# A nanobody against a bacterial stress responsive A/B barrel domain

A protein surface that mixes hydrocarbon, amide groups and positive charge poses a chemical dilemma. Covering its nonpolar side chains releases water and can favor association, but covering the polar groups beside them has a cost unless the binder supplies suitable partners. The site considered here, on a bacterial stress responsive A/B barrel domain, presented such a mixture to a nanobody (VHH).

Target sequence: MIKHIVMWKIKDFAEGNSKEQNCNKIKNELEALKSKIPCIKSIEVGINFSEDKAAYDLVLYSEFEDENALNEYQNHEEHLKVAKYIGLVREDRIIADYKL

Starting nanobody sequence: ELQLVESGGGLVQAGGSLTVSCAASGFTLGDFVMGWSRQAPGKERELVAAIVFSGRISYADTVKGRFTISRDNAKNTLYLQMNSLKPEDTAMYYCAAALPDGSSTDIREYAYWGQGTQVTVSG

Computed backbone of the complex, before any changes:
Amino acid sequence: MIKHIVMWKIKDFAEGNSKEQNCNKIKNELEALKSKIPCIKSIEVGINFSEDKAAYDLVLYSEFEDENALNEYQNHEEHLKVAKYIGLVREDRIIADYKL
Amino acid sequence: ELQLVESGGGLVQAGGSLTVSCAASGFTLGDFVMGWSRQAPGKERELVAAIVFSGRISYADTVKGRFTISRDNAKNTLYLQMNSLKPEDTAMYYCAAALPDGSSTDIREYAYWGQGTQVTVSG
Repeated sequence: MIKHIVMWKIKDFAEGNSKEQNCNKIKNELEALKSKIPCIKSIEVGINFSEDKAAYDLVLYSEFEDENALNEYQNHEEHLKVAKYIGLVREDRIIADYKL
Repeated sequence: ELQLVESGGGLVQAGGSLTVSCAASGFTLGDFVMGWSRQAPGKERELVAAIVFSGRISYADTVKGRFTISRDNAKNTLYLQMNSLKPEDTAMYYCAAALPDGSSTDIREYAYWGQGTQVTVSG
């Protein structure tokens, strides 16, 4: 079992949208992958509510059976479409992958 | 399975030119952030050139004007044309990839790496 966690800071304005609009779009598109990509065991995107200056704007919290499943997800055509959009609107990105 | 295999390294005289190649398999490199980095003996690995999925290119100041990154999506191959080579360009050259939401300028965001090809500039 692998946990795949990614956090992003989102630009204040990008692709004609506010940060809030882009965060909601990313959340909806990533969570919709659950029905498109069979190897996803679980997927959740959280939008930050904290005013703490250390807080990121979005967090992906996902689970995969193993490294092969994670690689299949990451290279999946539907995931790459969402990842390309995130690349246009994000300011920063950090990641943690760990095994259970 | 993502794999990156570099080739084309070798020994070249100062002022000379060399092209290194990187064959990608298990993914379409045009969908990723692709980059070249290098590591000289005793030094940290550094990004020298990158190309993002949209075609936007960046170079390190130390190679700007001398190096050219390009890709051939039909062959799934990344290139680095190195001109006006200096002894200081001697290093192991690595092909690397980041997911499309990764930064082209932050080496820490490159998740996939080749084994490298040695470039040695003499004289």

Every binding outcome came from a computed assessment of a modelled structure, and neither was measured. Residues are numbered sequentially along each chain, not by an antibody scheme.

In the starting model, the binder's CDR1 loop placed Asp31 against target Lys84 and Phe32 against target Leu80, while CDR2 laid Phe53 over target Lys84 and Leu88. From CDR3, Leu99 and Tyr112 met target Gln74, Pro100 rested on a helix, and Glu109 paired with target Arg90. Asp101, in the same loop, reached target Trp8, Ala83, Ile86, Arg90 and Arg93. Framework residue Leu2 leaned on target Asn75. Each candidate was compared with the working design, meaning the highest-ranked sequence up to that point.

## CDR2 and CDR3 around target Lys84

The first candidate carried F53V in CDR2, and predicted affinity decreased sharply. The phenyl ring had lain against target Lys84 and Leu88. Lysine carries its charge at the end of a hydrocarbon chain, so it can join a leucine in forming a nonpolar surface. Valine is hydrophobic too, but was probably too short to cover that surface. The variant could not be placed reliably on the target, so this explanation remained an inference.

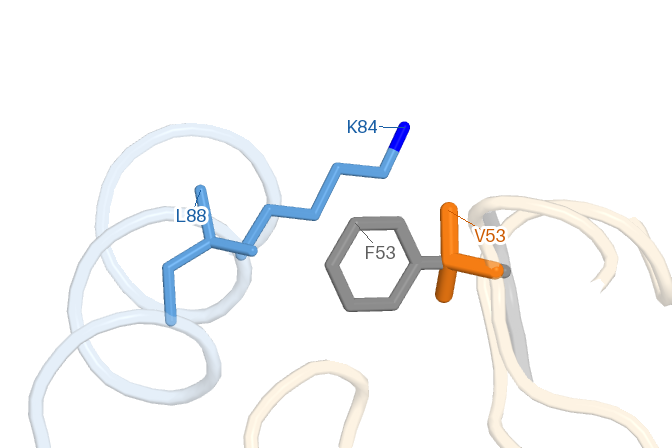
F53V laid onto the earlier design's pose, with the old side chain in gray, the new one in orange, and target Lys84 and Leu88 in blue. Only one of the repeated predictions is pictured each time, with dashes for its possible hydrogen bonds; the text counts only contacts that most of the models share.

P100G, in CDR3, was predicted to impair binding severely. Proline had nestled against target Leu80, Ala83 and Lys84, whereas the glycine variant had no dependable binding arrangement. Proline restricts the backbone and offers a compact hydrocarbon ring. Glycine does neither, so the edit may have both emptied a contact and loosened the loop.

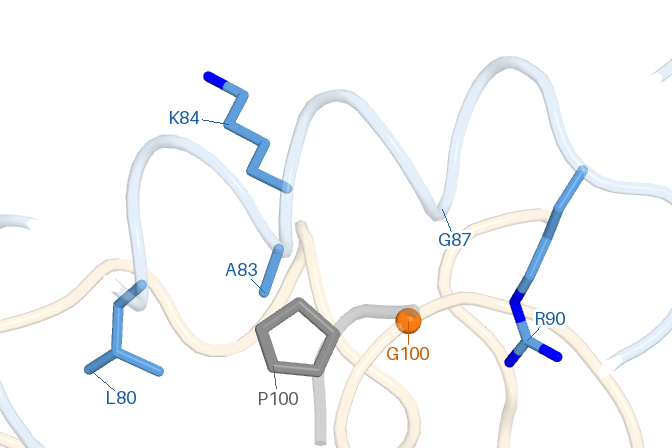
P100G with target Leu80, Ala83, Lys84, Gly87 and Arg90.

With F53M, predicted affinity fell far below that of the working design. The model gave no trustworthy picture of what replaced the ring's contacts with target Lys84 and Leu88. Methionine is nonpolar and reaches farther than valine, which suggested that reach alone was insufficient. A flat, rigid ring may have covered this patch better than a flexible chain could.

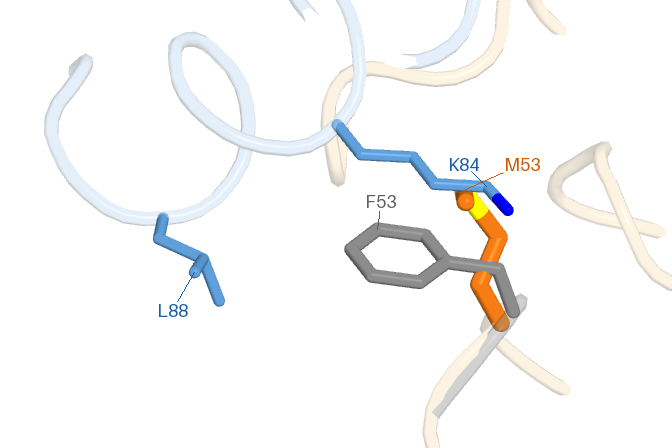
F53M superimposed on the earlier pose, beside target Lys84 and Leu88.

The P100L edit was predicted to diminish binding greatly. Leucine kept hydrocarbon at the position that had faced target Leu80, Ala83 and Lys84, yet no convincing complex emerged. Since both a smaller and a bulkier residue fared poorly, proline's particular shape and backbone constraint probably mattered. The starting sequence remained the working design.

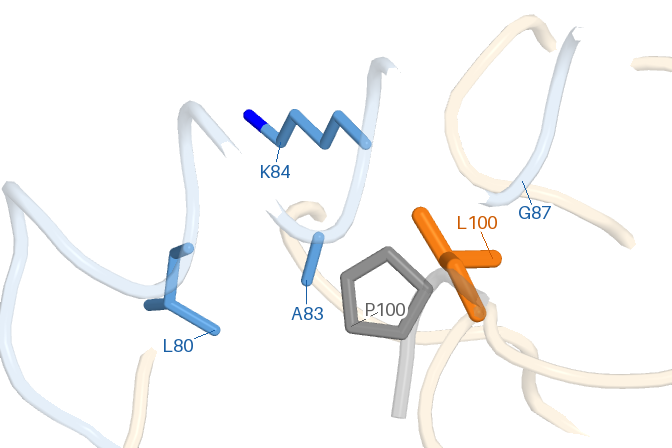
P100L overlaid on the earlier pose, with target Leu80, Ala83, Lys84 and Gly87.

## CDR1 and CDR2 along the helical face

G26R, in CDR1, was predicted to improve binding. Glycine had only grazed target Asn75, and arginine made no persistent contact with the target, so the contacts did not explain the gain. Replacing glycine can narrow the range of shapes a loop adopts, although that was only a possibility here. The edit was carried forward into the working design.

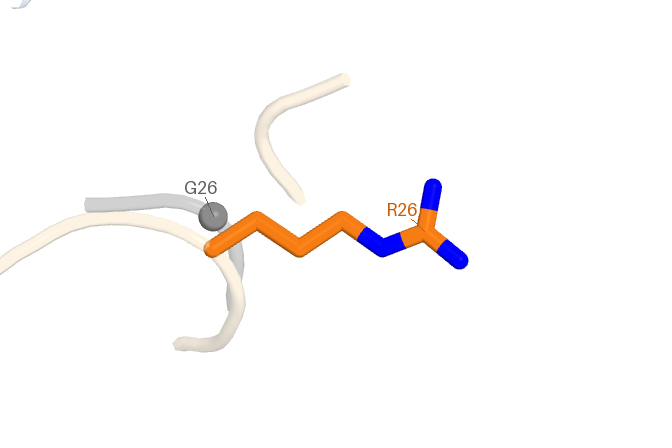
G26R, with no target residue near enough to be drawn.

Predicted affinity decreased steeply with D31I. In the working design, this CDR1 aspartate lay against target Leu80 and Lys84 and formed a salt bridge with the lysine. The isoleucine variant's position on the target was uncertain. Isoleucine might suit a neighboring leucine, but it cannot complement an ammonium group, and losing that charge pairing was the likely cost.

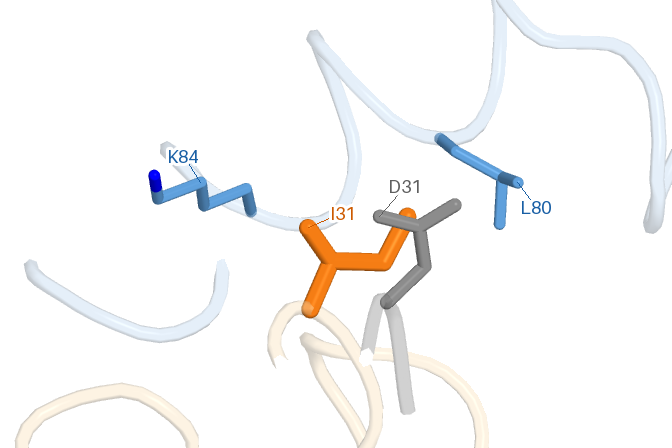
D31I beside target Leu80 and Lys84.

Back in CDR2, F53Q was predicted to impair binding heavily. The aromatic contact with target Lys84 and Leu88 was removed, and the resulting complex was too uncertain to interpret. Glutamine has roughly the length of methionine but ends in a polar amide, which seemed a poor substitute for a broad nonpolar face.

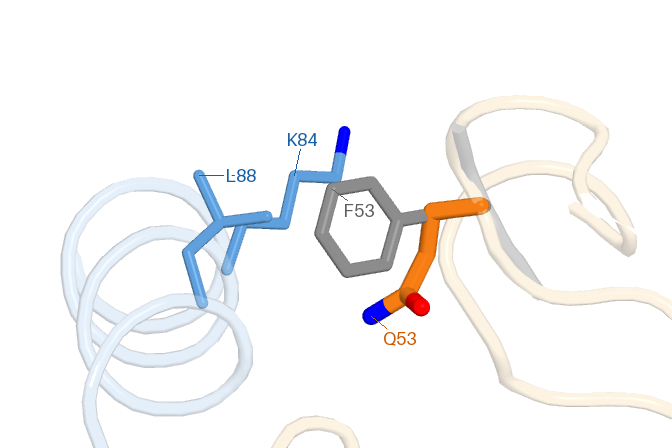
F53Q placed on the earlier pose, next to target Lys84 and Leu88.

The candidate bearing F32Y in CDR1 showed an increase in predicted affinity. Tyrosine preserved the ring's contact with target Leu80 and added a hydrogen bond to target Asn75. This chemistry suited a boundary between nonpolar and polar surface, since the ring could cover the leucine while the hydroxyl met the amide.

Contacts also shifted in CDR3. Binder Gly102 gained a backbone hydrogen bond to target Arg90, and binder Tyr112 gained a hydrogen bond to target Asn75. Binder Glu109 moved its salt bridge from target Arg90 to Arg93 and no longer sat near the like charge of target Asp92. The benefit may therefore have extended beyond the new hydroxyl's own bond. F32Y joined G26R in the working design.

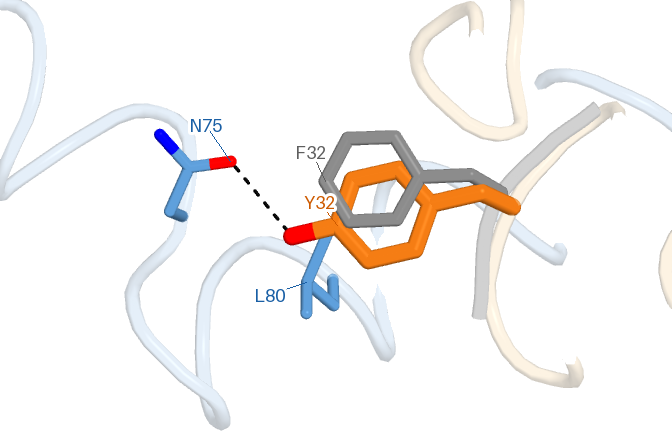
F32Y with target Asn75 and Leu80.

At the same position, Y32H brought a large decrease in predicted affinity. Like tyrosine, histidine formed a hydrogen bond with target Asn75 and rested against Leu80, so the contacts alone did not account for the difference. Its smaller, more polar ring may have covered the leucine less effectively. Two residues can have the same partners without interacting equally well.

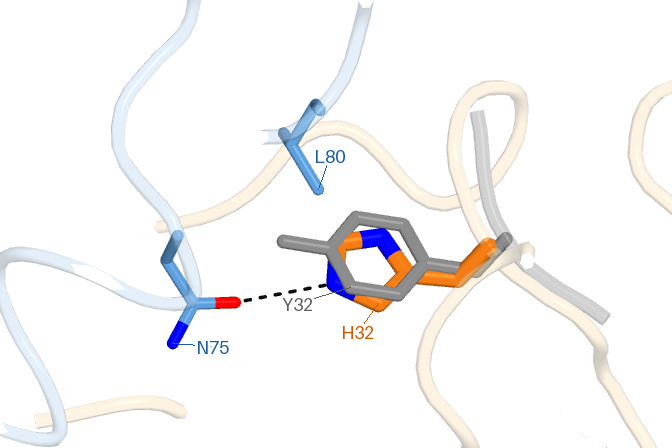
Y32H with target Asn75 and Leu80.

F53N was predicted to diminish binding substantially. Asparagine still touched target Lys84 but lost the contact that phenylalanine had made with Leu88. Elsewhere, target Arg90 gained a salt bridge with binder Glu109 and lost its backbone hydrogen bond with binder Gly102. The uncovered leucine fitted the interpretation drawn from valine, methionine and glutamine: position 53 seemed to need a side chain broad enough to span both target residues.

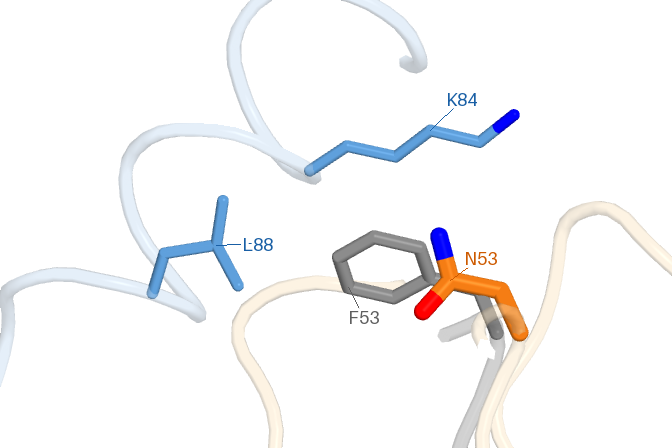
F53N beside target Lys84 and Leu88.

## CDR3 and CDR1 across helix and strand

Introducing L99D into CDR3 lowered predicted affinity by a wide margin. Leucine had rested against target Gln74, and the aspartate variant yielded no credible docked arrangement. A polar target residue does not necessarily call for a charged partner, because glutamine also offers methylene groups for packing. Aspartate may have sacrificed that packing while putting a carboxylate where it was poorly hydrated.

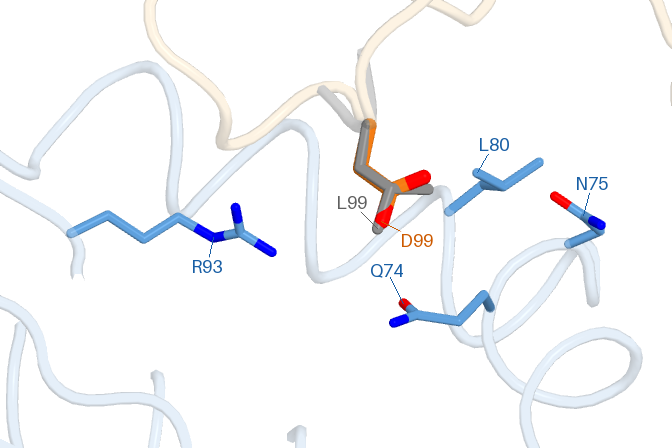
L99D among target Gln74, Asn75, Leu80 and Arg93.

Farther along CDR3, E109W was predicted to impair binding drastically. Glutamate had formed a salt bridge with Arg93 on a target strand, while the contacts of tryptophan could not be established. Aromatic rings can stack favorably with arginine, but any such interaction apparently failed to offset the lost charge or the added bulk.

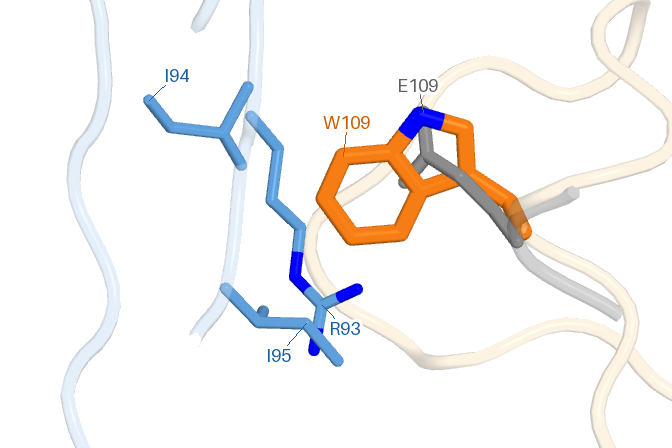
E109W laid over the earlier pose, with target Arg93, Ile94 and Ile95.

For D31L in CDR1, the prediction was a large loss of affinity. Aspartate had both lain against target Lys84 and paired with its charge. Leucine did neither and only brushed target Leu80. Binder Glu109 gained a salt bridge to target Arg90, while binder Gly102 lost its backbone hydrogen bond to that arginine. Together with the isoleucine result, this pointed to the missing carboxylate as the problem, however the hydrocarbon replacement was branched.

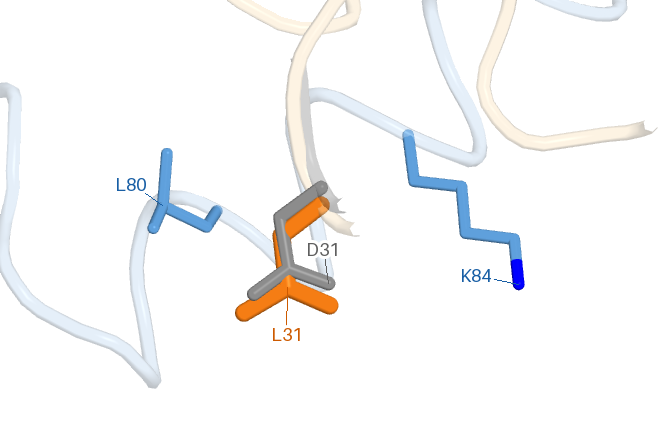
D31L next to target Leu80 and Lys84.

Y32T sharply decreased predicted affinity. Tyrosine had linked target Asn75 and Leu80, but the threonine variant had no well-defined placement. Although both residues carry a hydroxyl, threonine holds it close to the backbone and tyrosine projects it beyond a ring. Threonine probably lacked both the reach for the amide and the surface to cover the leucine.

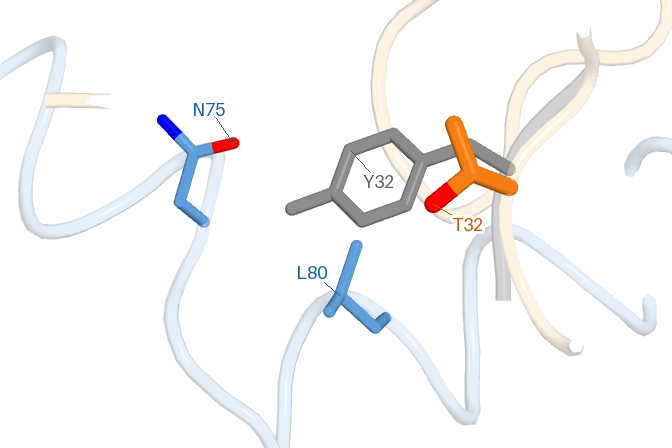
Y32T superimposed on the earlier pose, with target Asn75 and Leu80.

The CDR3 edit E109Y was predicted to diminish binding severely. It removed the carboxylate that had paired with target Arg93, and the model could not settle on a reliable complex. Tyrosine is smaller than tryptophan and has a hydroxyl, but it too is neutral. These results suggested a need for negative charge, although neither separated charge from the difficulty of fitting a ring.

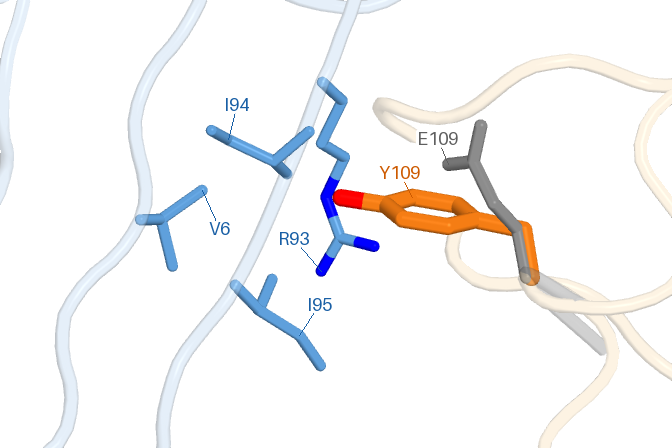
E109Y overlaid on the earlier pose, with target Val6, Arg93, Ile94 and Ile95.

## Loop positions in and around the contact surface

With S104R in CDR3, predicted affinity was essentially unchanged. Neither serine nor arginine maintained contact with the target. Binder Glu109 switched from target Arg93 to Arg90 and came close to the negative charge of Asp92, while binder Gly102 lost its backbone hydrogen bond to target Arg90. These shifts had little net effect, and position 104 seemed to have room for a large side chain. The working design kept serine.

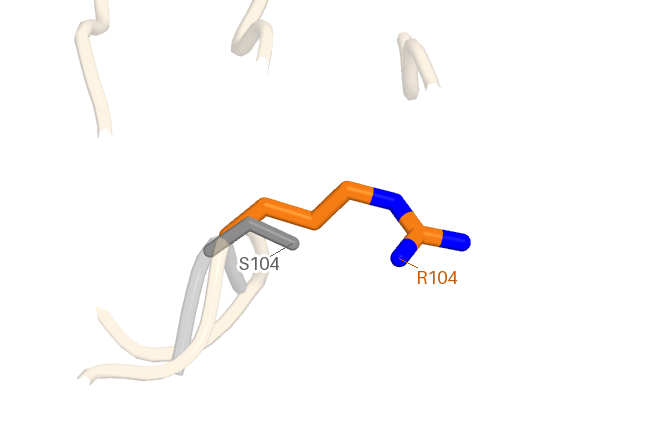
S104R, with no target residue within drawing distance.

S54D, next to Phe53 in CDR2, was predicted to boost binding greatly. Serine had made no lasting target contact, and aspartate only skimmed target Leu88, which hardly explained so large a change. Elsewhere, binder Glu109 added a salt bridge to target Arg90 while keeping Arg93, and binder Gly102 lost its backbone hydrogen bond to Arg90. The extra negative charge may have complemented this basic site at a distance, or the CDR3 adjustment may have contributed. Asp54 itself formed no salt bridge with the target. The edit entered the working design alongside G26R and F32Y.

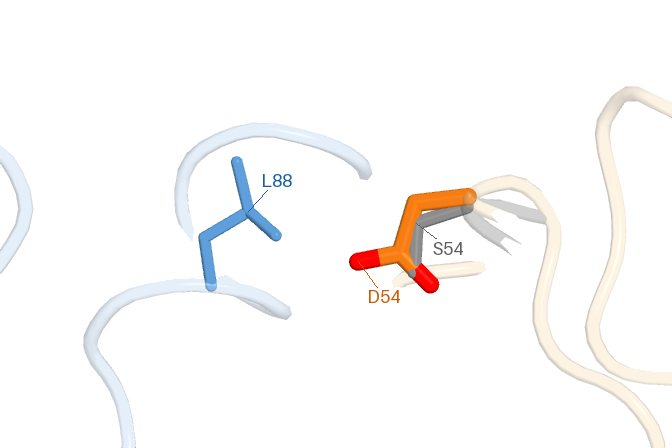
S54D beside target Leu88.

Tested in this new background, Y32T was again predicted to impair binding severely. Tyrosine had still been hydrogen bonded to target Asn75 and in contact with Leu80, and threonine once more left the binding geometry unresolved. Whatever Asp54 contributed, it apparently could not compensate for removing the phenolic ring.

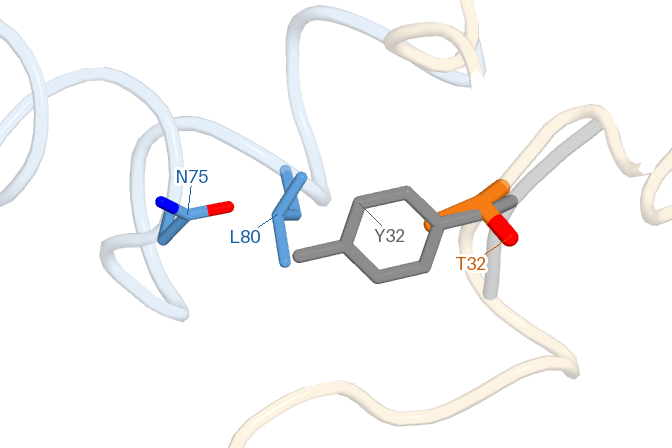
Y32T with target Asn75 and Leu80.

## The interface as a whole

The best design overall combined G26R/F32Y/S54D. Its predicted affinity was far higher than that of the starting sequence, and its interface was modelled with confidence.

Final nanobody sequence: ELQLVESGGGLVQAGGSLTVSCAASRFTLGDYVMGWSRQAPGKERELVAAIVFDGRISYADTVKGRFTISRDNAKNTLYLQMNSLKPEDTAMYYCAAALPDGSSTDIREYAYWGQGTQVTVSG

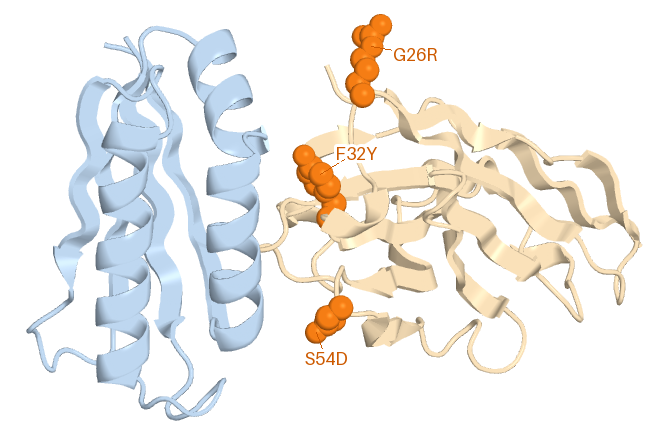
The whole final complex, with the target in pale blue, the binder in pale orange, and the G26R/F32Y/S54D side chains as orange spheres.

Along the target's helical face, the predictions favored rings of particular shapes. Binder Phe53 covered target Lys84 and Leu88, binder Pro100 fitted against target Leu80, Ala83 and Lys84, and binder Tyr32 combined contact with target Leu80 and a hydrogen bond to Asn75. Binder Leu99 supplied nonpolar surface beside target Gln74. Binder Leu2 and Tyr112 also met target Asn75, although neither was varied.

Opposite the target's basic residues, the predictions favored carboxylates: binder Asp31 for target Lys84, and binder Glu109 for target Arg90 and Arg93. Binder Asp101 appeared central, with a salt bridge to target Arg93, a hydrogen bond to Trp8 and backbone hydrogen bonds involving Ala83 and Arg90, but no edit tested its importance. At the binder's periphery, Asp54 and Arg26 were preferred for reasons their direct contacts did not reveal.

The changes to avoid, according to these predictions, were replacing the acids at binder positions 31 and 109 with aliphatic and aromatic residues respectively, putting aspartate at 99, giving up the rings at 53 or 100, and shrinking the tyrosine at 32. The favored binder covered the helix with well-fitted rings and met the surrounding positive charges with acidic side chains.